# Mutating a nanobody against a ubiquitin-like domain-containing protein

Target, a ubiquitin-like domain-containing protein from Flavobacteriaceae: MADVTVNFKHPTDGRVISVTLDDSMTGQEVIGELIANEFVPASSEGYNIAIKGGRQLTNGKTLLENEVKDNDTIRVIPATDAGNITF

Starting nanobody, numbered sequentially: QVQLQESGGGLVQAGGSLRLSCAVSGSSDDNKRDDWYRQAPGKQRELVASLWAPDMAVYADSVKGRFTITRDNAKNTVYLQMNSLKPEDTAVYYCHAEASGEMVDRRSRDYWGQGTQVTVSS

Co-folded model of the target and the binder:
Amino acid sequence: MADVTVNFKHPTDGRVISVTLDDSMTGQEVIGELIANEFVPASSEGYNIAIKGGRQLTNGKTLLENEVKDNDTIRVIPATDAGNITF
Amino acid sequence: QVQLQESGGGLVQAGGSLRLSCAVSGSSDDNKRDDWYRQAPGKQRELVASLWAPDMAVYADSVKGRFTITRDNAKNTVYLQMNSLKPEDTAVYYCHAEASGEMVDRRSRDYWGQGTQVTVSS
């Protein structure tokens, strides 16, 4: 019953989707839905998610445990070499 | 055979509200995802709202906070509640359902309605 509404930003094309979801979902589960619904392609290396401004979320923790708040913008980041930082 | 039928479109003043309905008839596999799309003249069709999971609703940034997608399983009907309508919401709205397994044959299970016109006047 505790919903949170956030914005996911696509890693390369700048698309933004607004998502209302249960804050008990984990980052890993959310990434799974983003892949399953073709927002991002499947990746053997996976993805990380980060709140705009740089804070990376822990994929094994829930959105609540990651302190995600309404209207946060969450960037989806390929879990490839971290040296390729988006400006 | 599954059929999707939209209703509830029409002409409304800016700031007004409409509720679109998408009645699903015919028997098929369980729906895995329900969507609303829209297409304005000369524009590409765009996703407006999607129900990816019972507790996970996705909205285009342009409609967030104004539109709400819901499903009534007893009536086998998907709704799009549209509030605070703007002239730029003018488009033909299509409902879409995906009723197949995610990995095997999604395209053969896609069902589209005929579309319903929504016109928002200033």
């Amino acid at each position: 019953m505790a919903d949170v509404t956030v914005n996911f930003k696509h890693p390369t094309d700048g698309r933004v989707i607004s998502v209302t979801l249960d804050d008990s979902m984990t980052g890993q589960e959310v990434i799974g839905e983003l892949i399953a619904n073709e927002f991002v392609p499947a990746s053997s290396e996976g993805y990380n998610i980060a709140i705009k401004g740089g804070r990376q979320l822990t994929n094994g923790k829930t959105l609540l445990e990651n302190e995600v708040k309404d209207n946060d913008t969450i960037r989806v980041i390929p879990a490839t070499d971290a040296g390729n930082i988006t400006f | 055979q599954v059929q999707l039928q939209e209703s509830g479109g029409g002409l409304v003043q800016a700031g007004g509200s409409l509720r679109l309905s998408c009645a699903v008839s015919g028997s098929s596999d369980d729906n895995k995802r329900d969507d609303w799309y829209r297409q304005a003249p000369g524009k590409q069709r765009e996703l407006v709202a999607s129900l990816w999971a019972p507790d996970m609703a996705v909205y285009a940034d342009s409609v967030k906070g104004r539109f709400t997608i819901t499903r009534d399983n007893a009536k086998n009907t998907v709704y799009l509640q549209m509030n605070s309508l703007k002239p730029e919401d003018t488009a033909v709205y299509y409902c879409h359902a995906e009723a197949s397994g995610e990995m095997v044959d999604r395209r053969s299970r896609d069902y589209w309605g005929q579309g319903t016109q929504v016109t928002v006047s200033s």

All structures and binding outcomes here are computed predictions, not assay results.

## Val58Asn and Tyr59Phe

Problem: Could Val58Asn with Tyr59Phe weaken the interaction with the target?

Solution: Yes, it is predicted to be much weaker than for the parent, the best design so far. In the parent's CDR2 loop, Val58 rests against target Ile17 and Val19, while Tyr59 forms a backbone hydrogen bond with target Ser18. The candidate cannot be placed reliably, perhaps because polar asparagine suits that hydrophobic patch poorly.

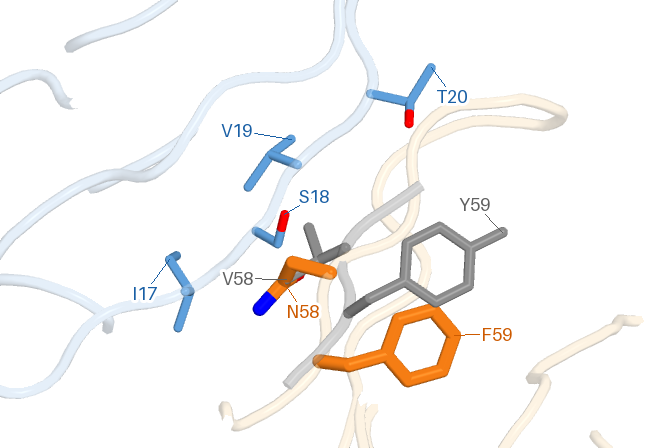
Val58Asn and Tyr59Phe beside target Ile17, Ser18 and Val19, with old side chains gray, new ones orange and target residues blue. Here and below, any dashes link polar atoms that lie close in one sampled model; the text follows the consensus of the predictions, so the two can differ.

## Tyr59Val and Asp105Ser

Problem: What is the likely effect of Tyr59Val with Asp105Ser?

Solution: No real change in binding is predicted, so the parent stays. Valine keeps the backbone bond to target Ser18, which needs no aromatic ring. Position 105 in CDR3 has no lasting contact either way, and binder Arg33 gains a hydrogen bond to the backbone of target Asn37.

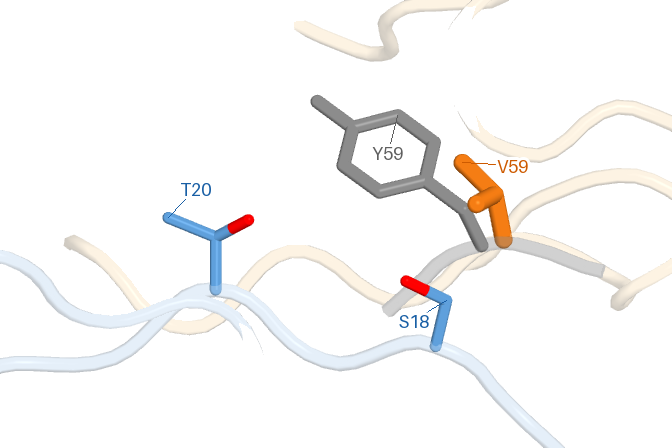
Tyr59Val beside target Ser18 and Thr20.

## Trp52Met and Ser100Arg

Problem: Is predicted binding worse or better with Trp52Met and Ser100Arg?

Solution: Much worse. Trp52 in CDR2 lies against target Ile17, Glu33, Leu34 and Asn37, whereas Ser100 in CDR3 holds no stable contact. The candidate's position is uncertain, and slender methionine probably cannot replace the broad indole ring.

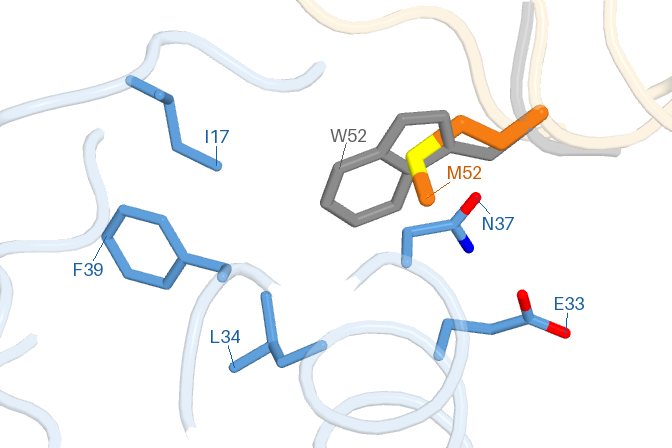
Trp52Met overlaid on the parent's pose, near target Ile17, Leu34 and Asn37.

## Trp52Met and Arg106Tyr

Problem: Could Trp52Met with Arg106Tyr weaken the interaction?

Solution: Yes, a large loss is predicted, and no dependable complex emerges. Arg106 in CDR3 does not steadily engage the target in the parent, so suspicion again falls on removing the tryptophan.

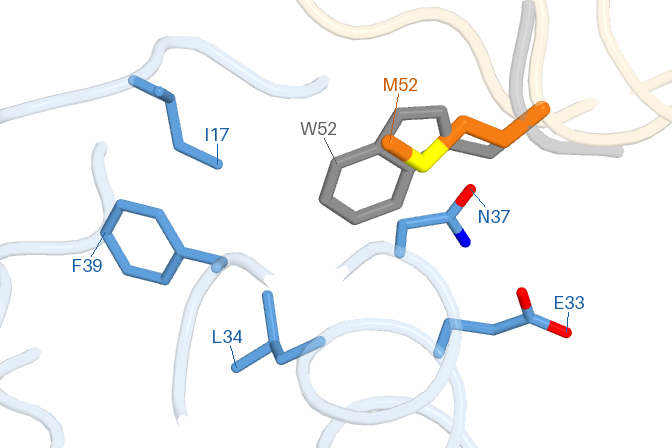
Trp52Met overlaid on the parent's pose, near target Ile17, Glu33 and Leu34.

## Arg33Ser and Ala57Ile

Problem: What is the likely effect of Arg33Ser with Ala57Ile?

Solution: A loss in predicted binding, with the pose left unresolved. Arg33 in CDR1 hydrogen-bonds to target Asn37, which serine may be too short to reach. Ala57 in CDR2 pairs its backbone with target Thr20, an arrangement a different side chain could disturb indirectly. Either mutation may be responsible.

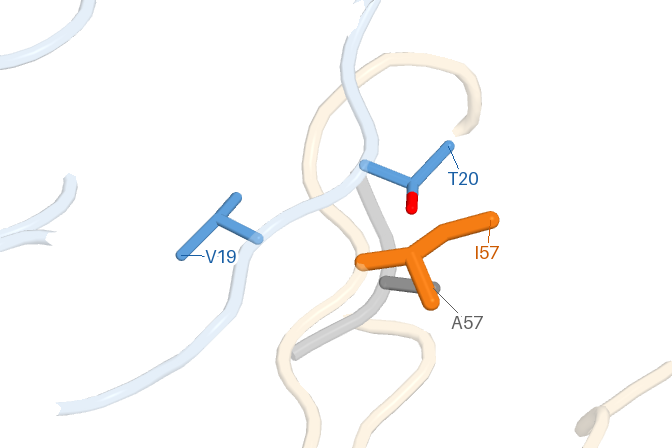
Ala57Ile overlaid on the parent's pose, near target Val19 and Thr20.

## Arg33Ser and Trp52Met

Problem: Is predicted binding worse or better with Arg33Ser and Trp52Met?

Solution: Far worse, and the candidate finds no convincing placement. Both original residues touch target Asn37, one through a hydrogen bond and one through packing. Shrinking both plausibly loosens the hold on that helix.

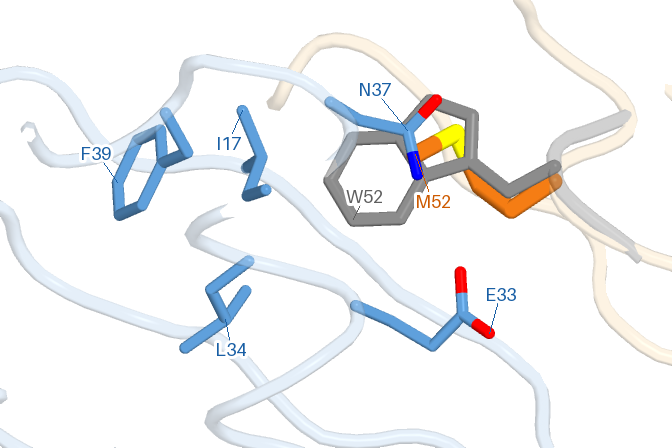
Trp52Met overlaid on the parent's pose, near target Leu34, Asn37 and Phe39.

## Val58Glu and Arg106Ile

Problem: Could Val58Glu with Arg106Ile weaken the interaction?

Solution: Yes, it is expected to weaken sharply, and the binding mode becomes unclear. Glutamate would put a charge where valine meets target Ile17 and Val19, and burying an unpaired charge is costly. That seems a likelier cause than changing Arg106, which has no persistent contact.

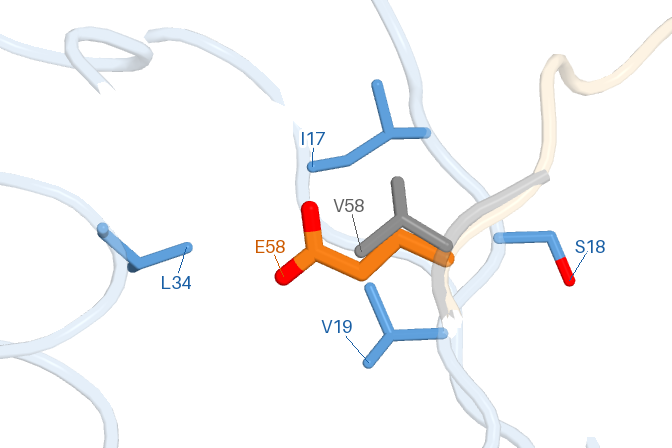
Val58Glu overlaid on the parent's pose, near target Ile17, Val19 and Leu34.

## Tyr59Gly and Arg106Ile

Problem: What is the likely effect of Tyr59Gly with Arg106Ile?

Solution: A large predicted loss, without a trustworthy pose. Valine preserves position 59's backbone bond to target Ser18, but flexible glycine may not hold the strand in shape. An indirect effect of Arg106Ile remains possible.

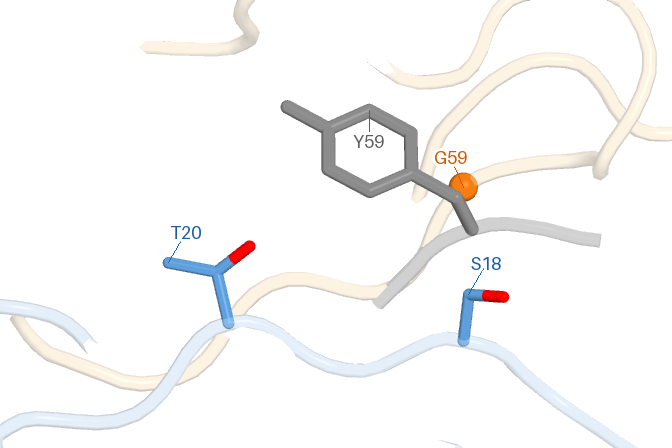
Tyr59Gly beside target Ser18 and Thr20.

## Met56Pro and Tyr59Phe

Problem: Is predicted binding worse or better with Met56Pro and Tyr59Phe?

Solution: Much worse, with no clear docking position. Met56 in CDR2 nestles against target Val19, Leu21 and Glu33. Proline lacks its reach and could distort the neighboring backbone bonds. Tyr59Phe removes only a hydroxyl, though its share is unknown.

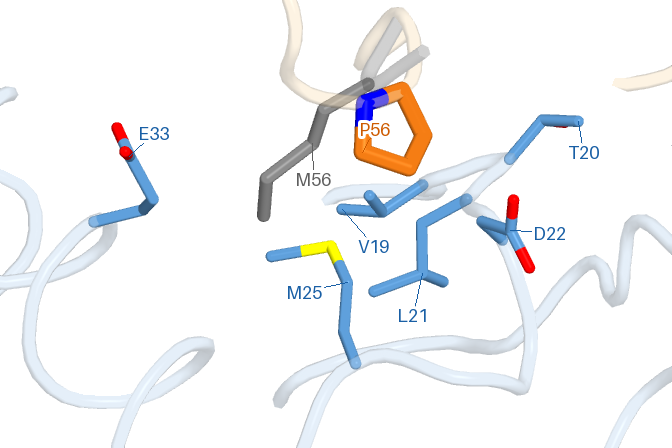
Met56Pro overlaid on the parent's pose, near target Val19, Leu21 and Glu33.

## Pro54Arg and Ser100Arg

Problem: Could Pro54Arg with Ser100Arg weaken the interaction?

Solution: Unlikely; it is predicted to strengthen it greatly, and this candidate becomes the parent. Pro54 in CDR2 has no lasting contact, whereas Arg54 lies against target Met25 and Glu29 and forms a salt bridge with Glu29. Binder Asp55 also no longer sits close to the like-charged target Asp22. Position 100 remains unengaged, so Arg54 is the probable source of the gain, although it is not tested alone.

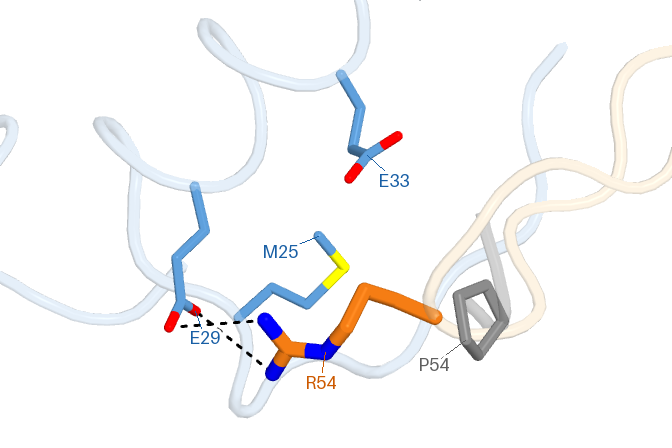
Pro54Arg near target Met25, Glu29 and Glu33, with the old binder overlaid on the new pose.

## Arg33Lys and Val58Asn

Problem: What is the likely effect of Arg33Lys with Val58Asn?

Solution: A steep drop in predicted binding, with the pose in doubt. Arg33 only grazes target Asn37 in this parent, and lysine keeps its charge. The stronger suspect is asparagine, again replacing valine's hydrophobic contact with target Ile17 and Val19.

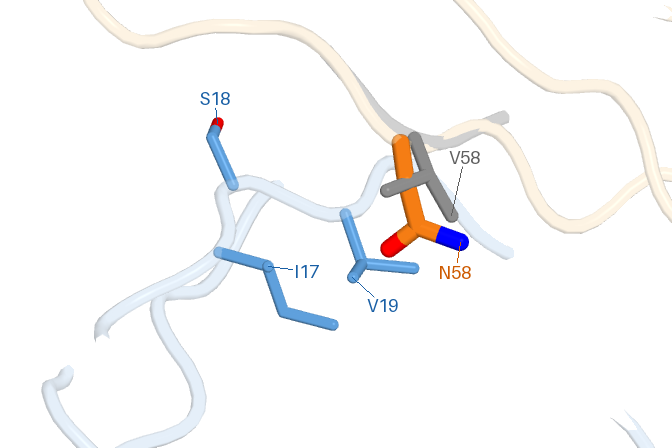
Val58Asn overlaid on the parent's pose, near target Ile17, Ser18 and Val19.

## Trp52Phe and Ala53Met

Problem: Is predicted binding worse or better with Trp52Phe and Ala53Met?

Solution: Far worse, and the complex cannot be modelled reliably. Phenylalanine is aromatic but may be too small to span target Ile17, Glu33, Leu34 and Asn37. Ala53 merely brushes target Glu33, and methionine could crowd that spot.

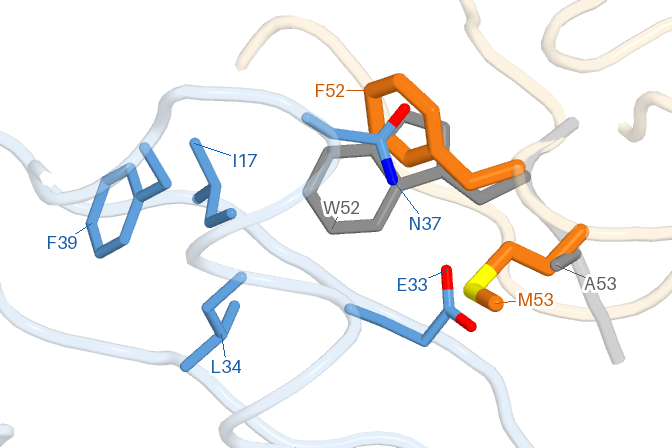
Trp52Phe and Ala53Met overlaid on the parent's pose, near target Ile17, Glu33 and Leu34.

## Arg54Asn and Asp55Ser

Problem: Could Arg54Asn with Asp55Ser weaken the interaction?

Solution: Yes, the predicted weakening is large. Asn54 still touches target Met25 and adds a hydrogen bond to target Glu33, but the packing and salt bridge with target Glu29 disappear. Position 55 only skims target Thr20 before and after, which suggests that the lost charge pair matters most.

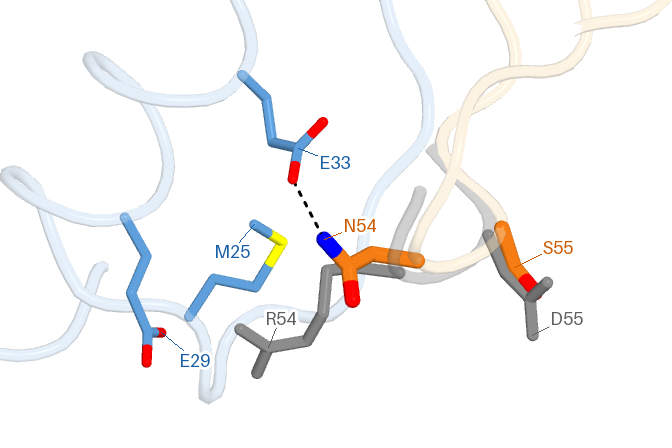
Arg54Asn and Asp55Ser near target Met25, Glu29 and Glu33.

## Tyr59Val and Asp110His

Problem: What is the likely effect of Tyr59Val with Asp110His?

Solution: A gain in predicted binding, and both mutations pass into the new parent. Val59 keeps the backbone bond to target Ser18, and the binder's framework residue Asp61 now rests against target Val16. Position 110 in CDR3 has no consistent contact with either side chain. Since Tyr59Val makes no real difference alongside Asp105Ser, the contacts leave the credit unsettled.

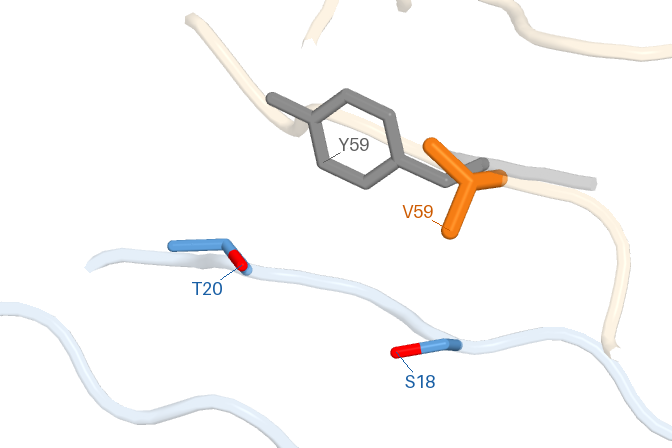
Tyr59Val beside target Ser18 and Thr20.

## Lys32Ile and Trp52Phe

Problem: Is predicted binding worse or better with Lys32Ile and Trp52Phe?

Solution: Much worse, with no credible placement. Lys32 in CDR1 hydrogen-bonds to the backbone of target Ala36, which an isoleucine side chain cannot do. Phenylalanine also offers less surface than tryptophan to target Ile17 and the helix, so both mutations may contribute.

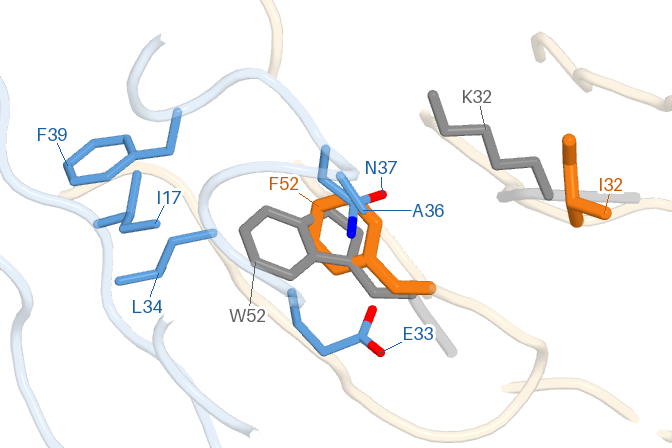
Trp52Phe and Lys32Ile overlaid on the parent's pose, near target Ile17, Ala36 and Asn37.

## Lys32Leu and Ala57Phe

Problem: Could Lys32Leu with Ala57Phe weaken the interaction?

Solution: Yes, a large loss is expected. Phe57 keeps the backbone bond to target Thr20 and adds packing against it. However, Leu32 gives up the hydrogen bond to target Ala36, and binder Asp61 loses target Val16. The added packing apparently cannot compensate.

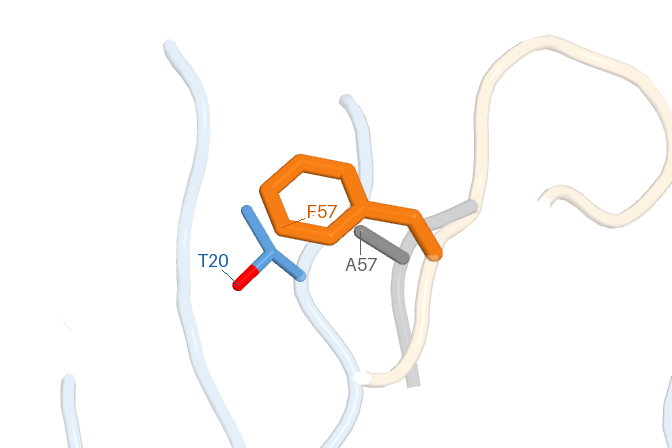
Ala57Phe beside target Thr20.

## Arg54Tyr and Met56Asn

Problem: What is the likely effect of Arg54Tyr with Met56Asn?

Solution: A major predicted loss, and the candidate's orientation is uncertain. Tyrosine cannot form a salt bridge with target Glu29. Short, polar asparagine is probably a poor substitute for Met56, which in this parent touches target Val19, Leu21, Met25 and Glu33.

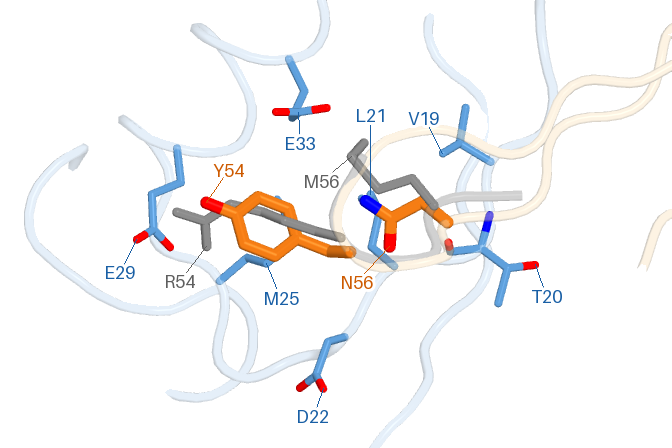
Met56Asn and Arg54Tyr near target Val19, Leu21, Met25 and Glu29.

## Arg33Ser and Val58Ala

Problem: Is predicted binding worse or better with Arg33Ser and Val58Ala?

Solution: Far worse, with no well-defined complex. Serine probably cannot reach the backbone of target Asn37 as Arg33 does. Alanine is nonpolar, but may leave a gap beside target Ile17 and Val19.

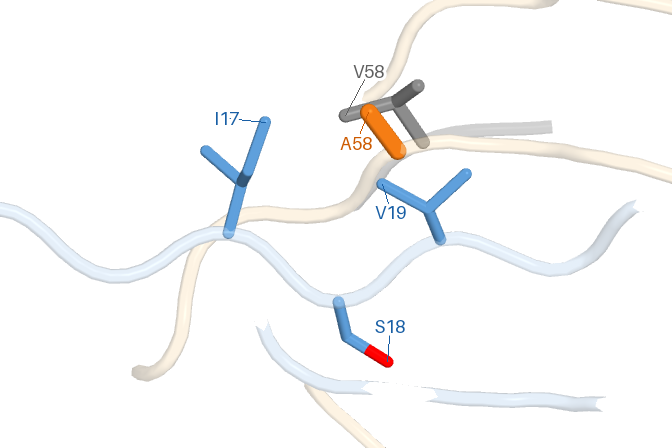
Val58Ala overlaid on the parent's pose, near target Ile17, Ser18 and Val19.

## Ala57Gly and Val58Ile

Problem: Could Ala57Gly with Val58Ile weaken the interaction?

Solution: Yes, predicted binding falls steeply. Gly57 retains the backbone bond to target Thr20, but Ile58 touches only target Val19 and loses Ile17. Binder Arg33 also loses its bond to target Asn37, and binder Asp61 its contact with target Val16. A looser backbone or a bulkier side chain may shift the whole fit.

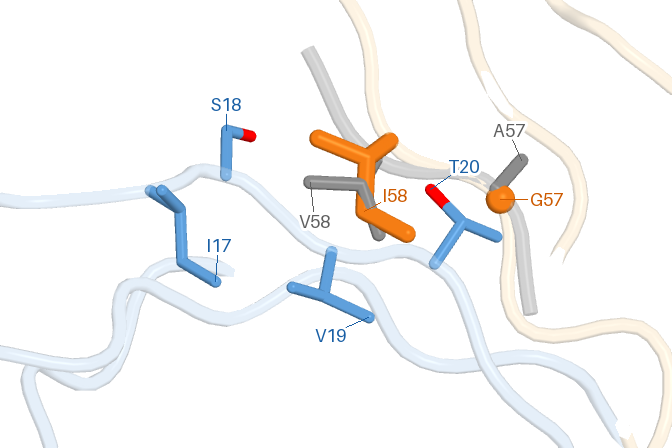
Val58Ile and Ala57Gly beside target Ile17, Val19 and Thr20.

## What the predictions favor

The best design carries Pro54Arg, Tyr59Val, Ser100Arg and Asp110His. Its interface is modelled with confidence, and it is predicted to bind far better than the starting nanobody.

Final sequence: QVQLQESGGGLVQAGGSLRLSCAVSGSSDDNKRDDWYRQAPGKQRELVASLWARDMAVVADSVKGRFTITRDNAKNTVYLQMNSLKPEDTAVYYCHAEARGEMVDRRSRHYWGQGTQVTVSS

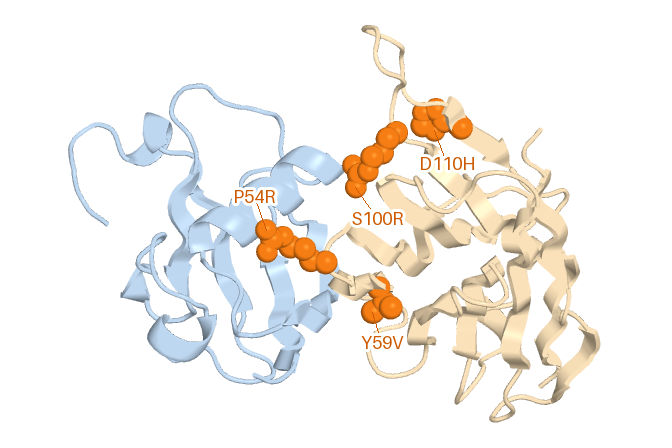
The whole final complex, with the target pale blue, the binder pale orange and side chains that differ from the start as orange spheres.

The predictions favor a binder whose CDR2 pairs with the target's strand, through backbone bonds from binder positions 57 and 59 to target Thr20 and Ser18. Alanine suits 57, and valine or tyrosine suits 59. Around these bonds they favor closely fitted hydrophobic side chains: tryptophan at 52 between target Ile17 and the helix, methionine at 56 against target Val19, Leu21 and Met25, and valine at 58 against target Ile17 and Val19.

At the edges, long, positively charged side chains are favored. Binder Arg54 pairs with target Glu29, while binder Lys32 and Arg33 reach the backbone of target Ala36 and Asn37. From the framework, Lys64 hydrogen-bonds to target Asn7 and lies against target Ser18, and Asp61 touches target Val16. CDR3 supplies no stable contact.

Because every candidate carries a pair of mutations, the warnings for individual positions are inferences. The predictions argue against a smaller residue at 52, proline or a polar residue at 56, a change in size or polarity at 58, glycine at 57 or 59, bulk at 57, and removing the positive side chains at 32, 33 or 54.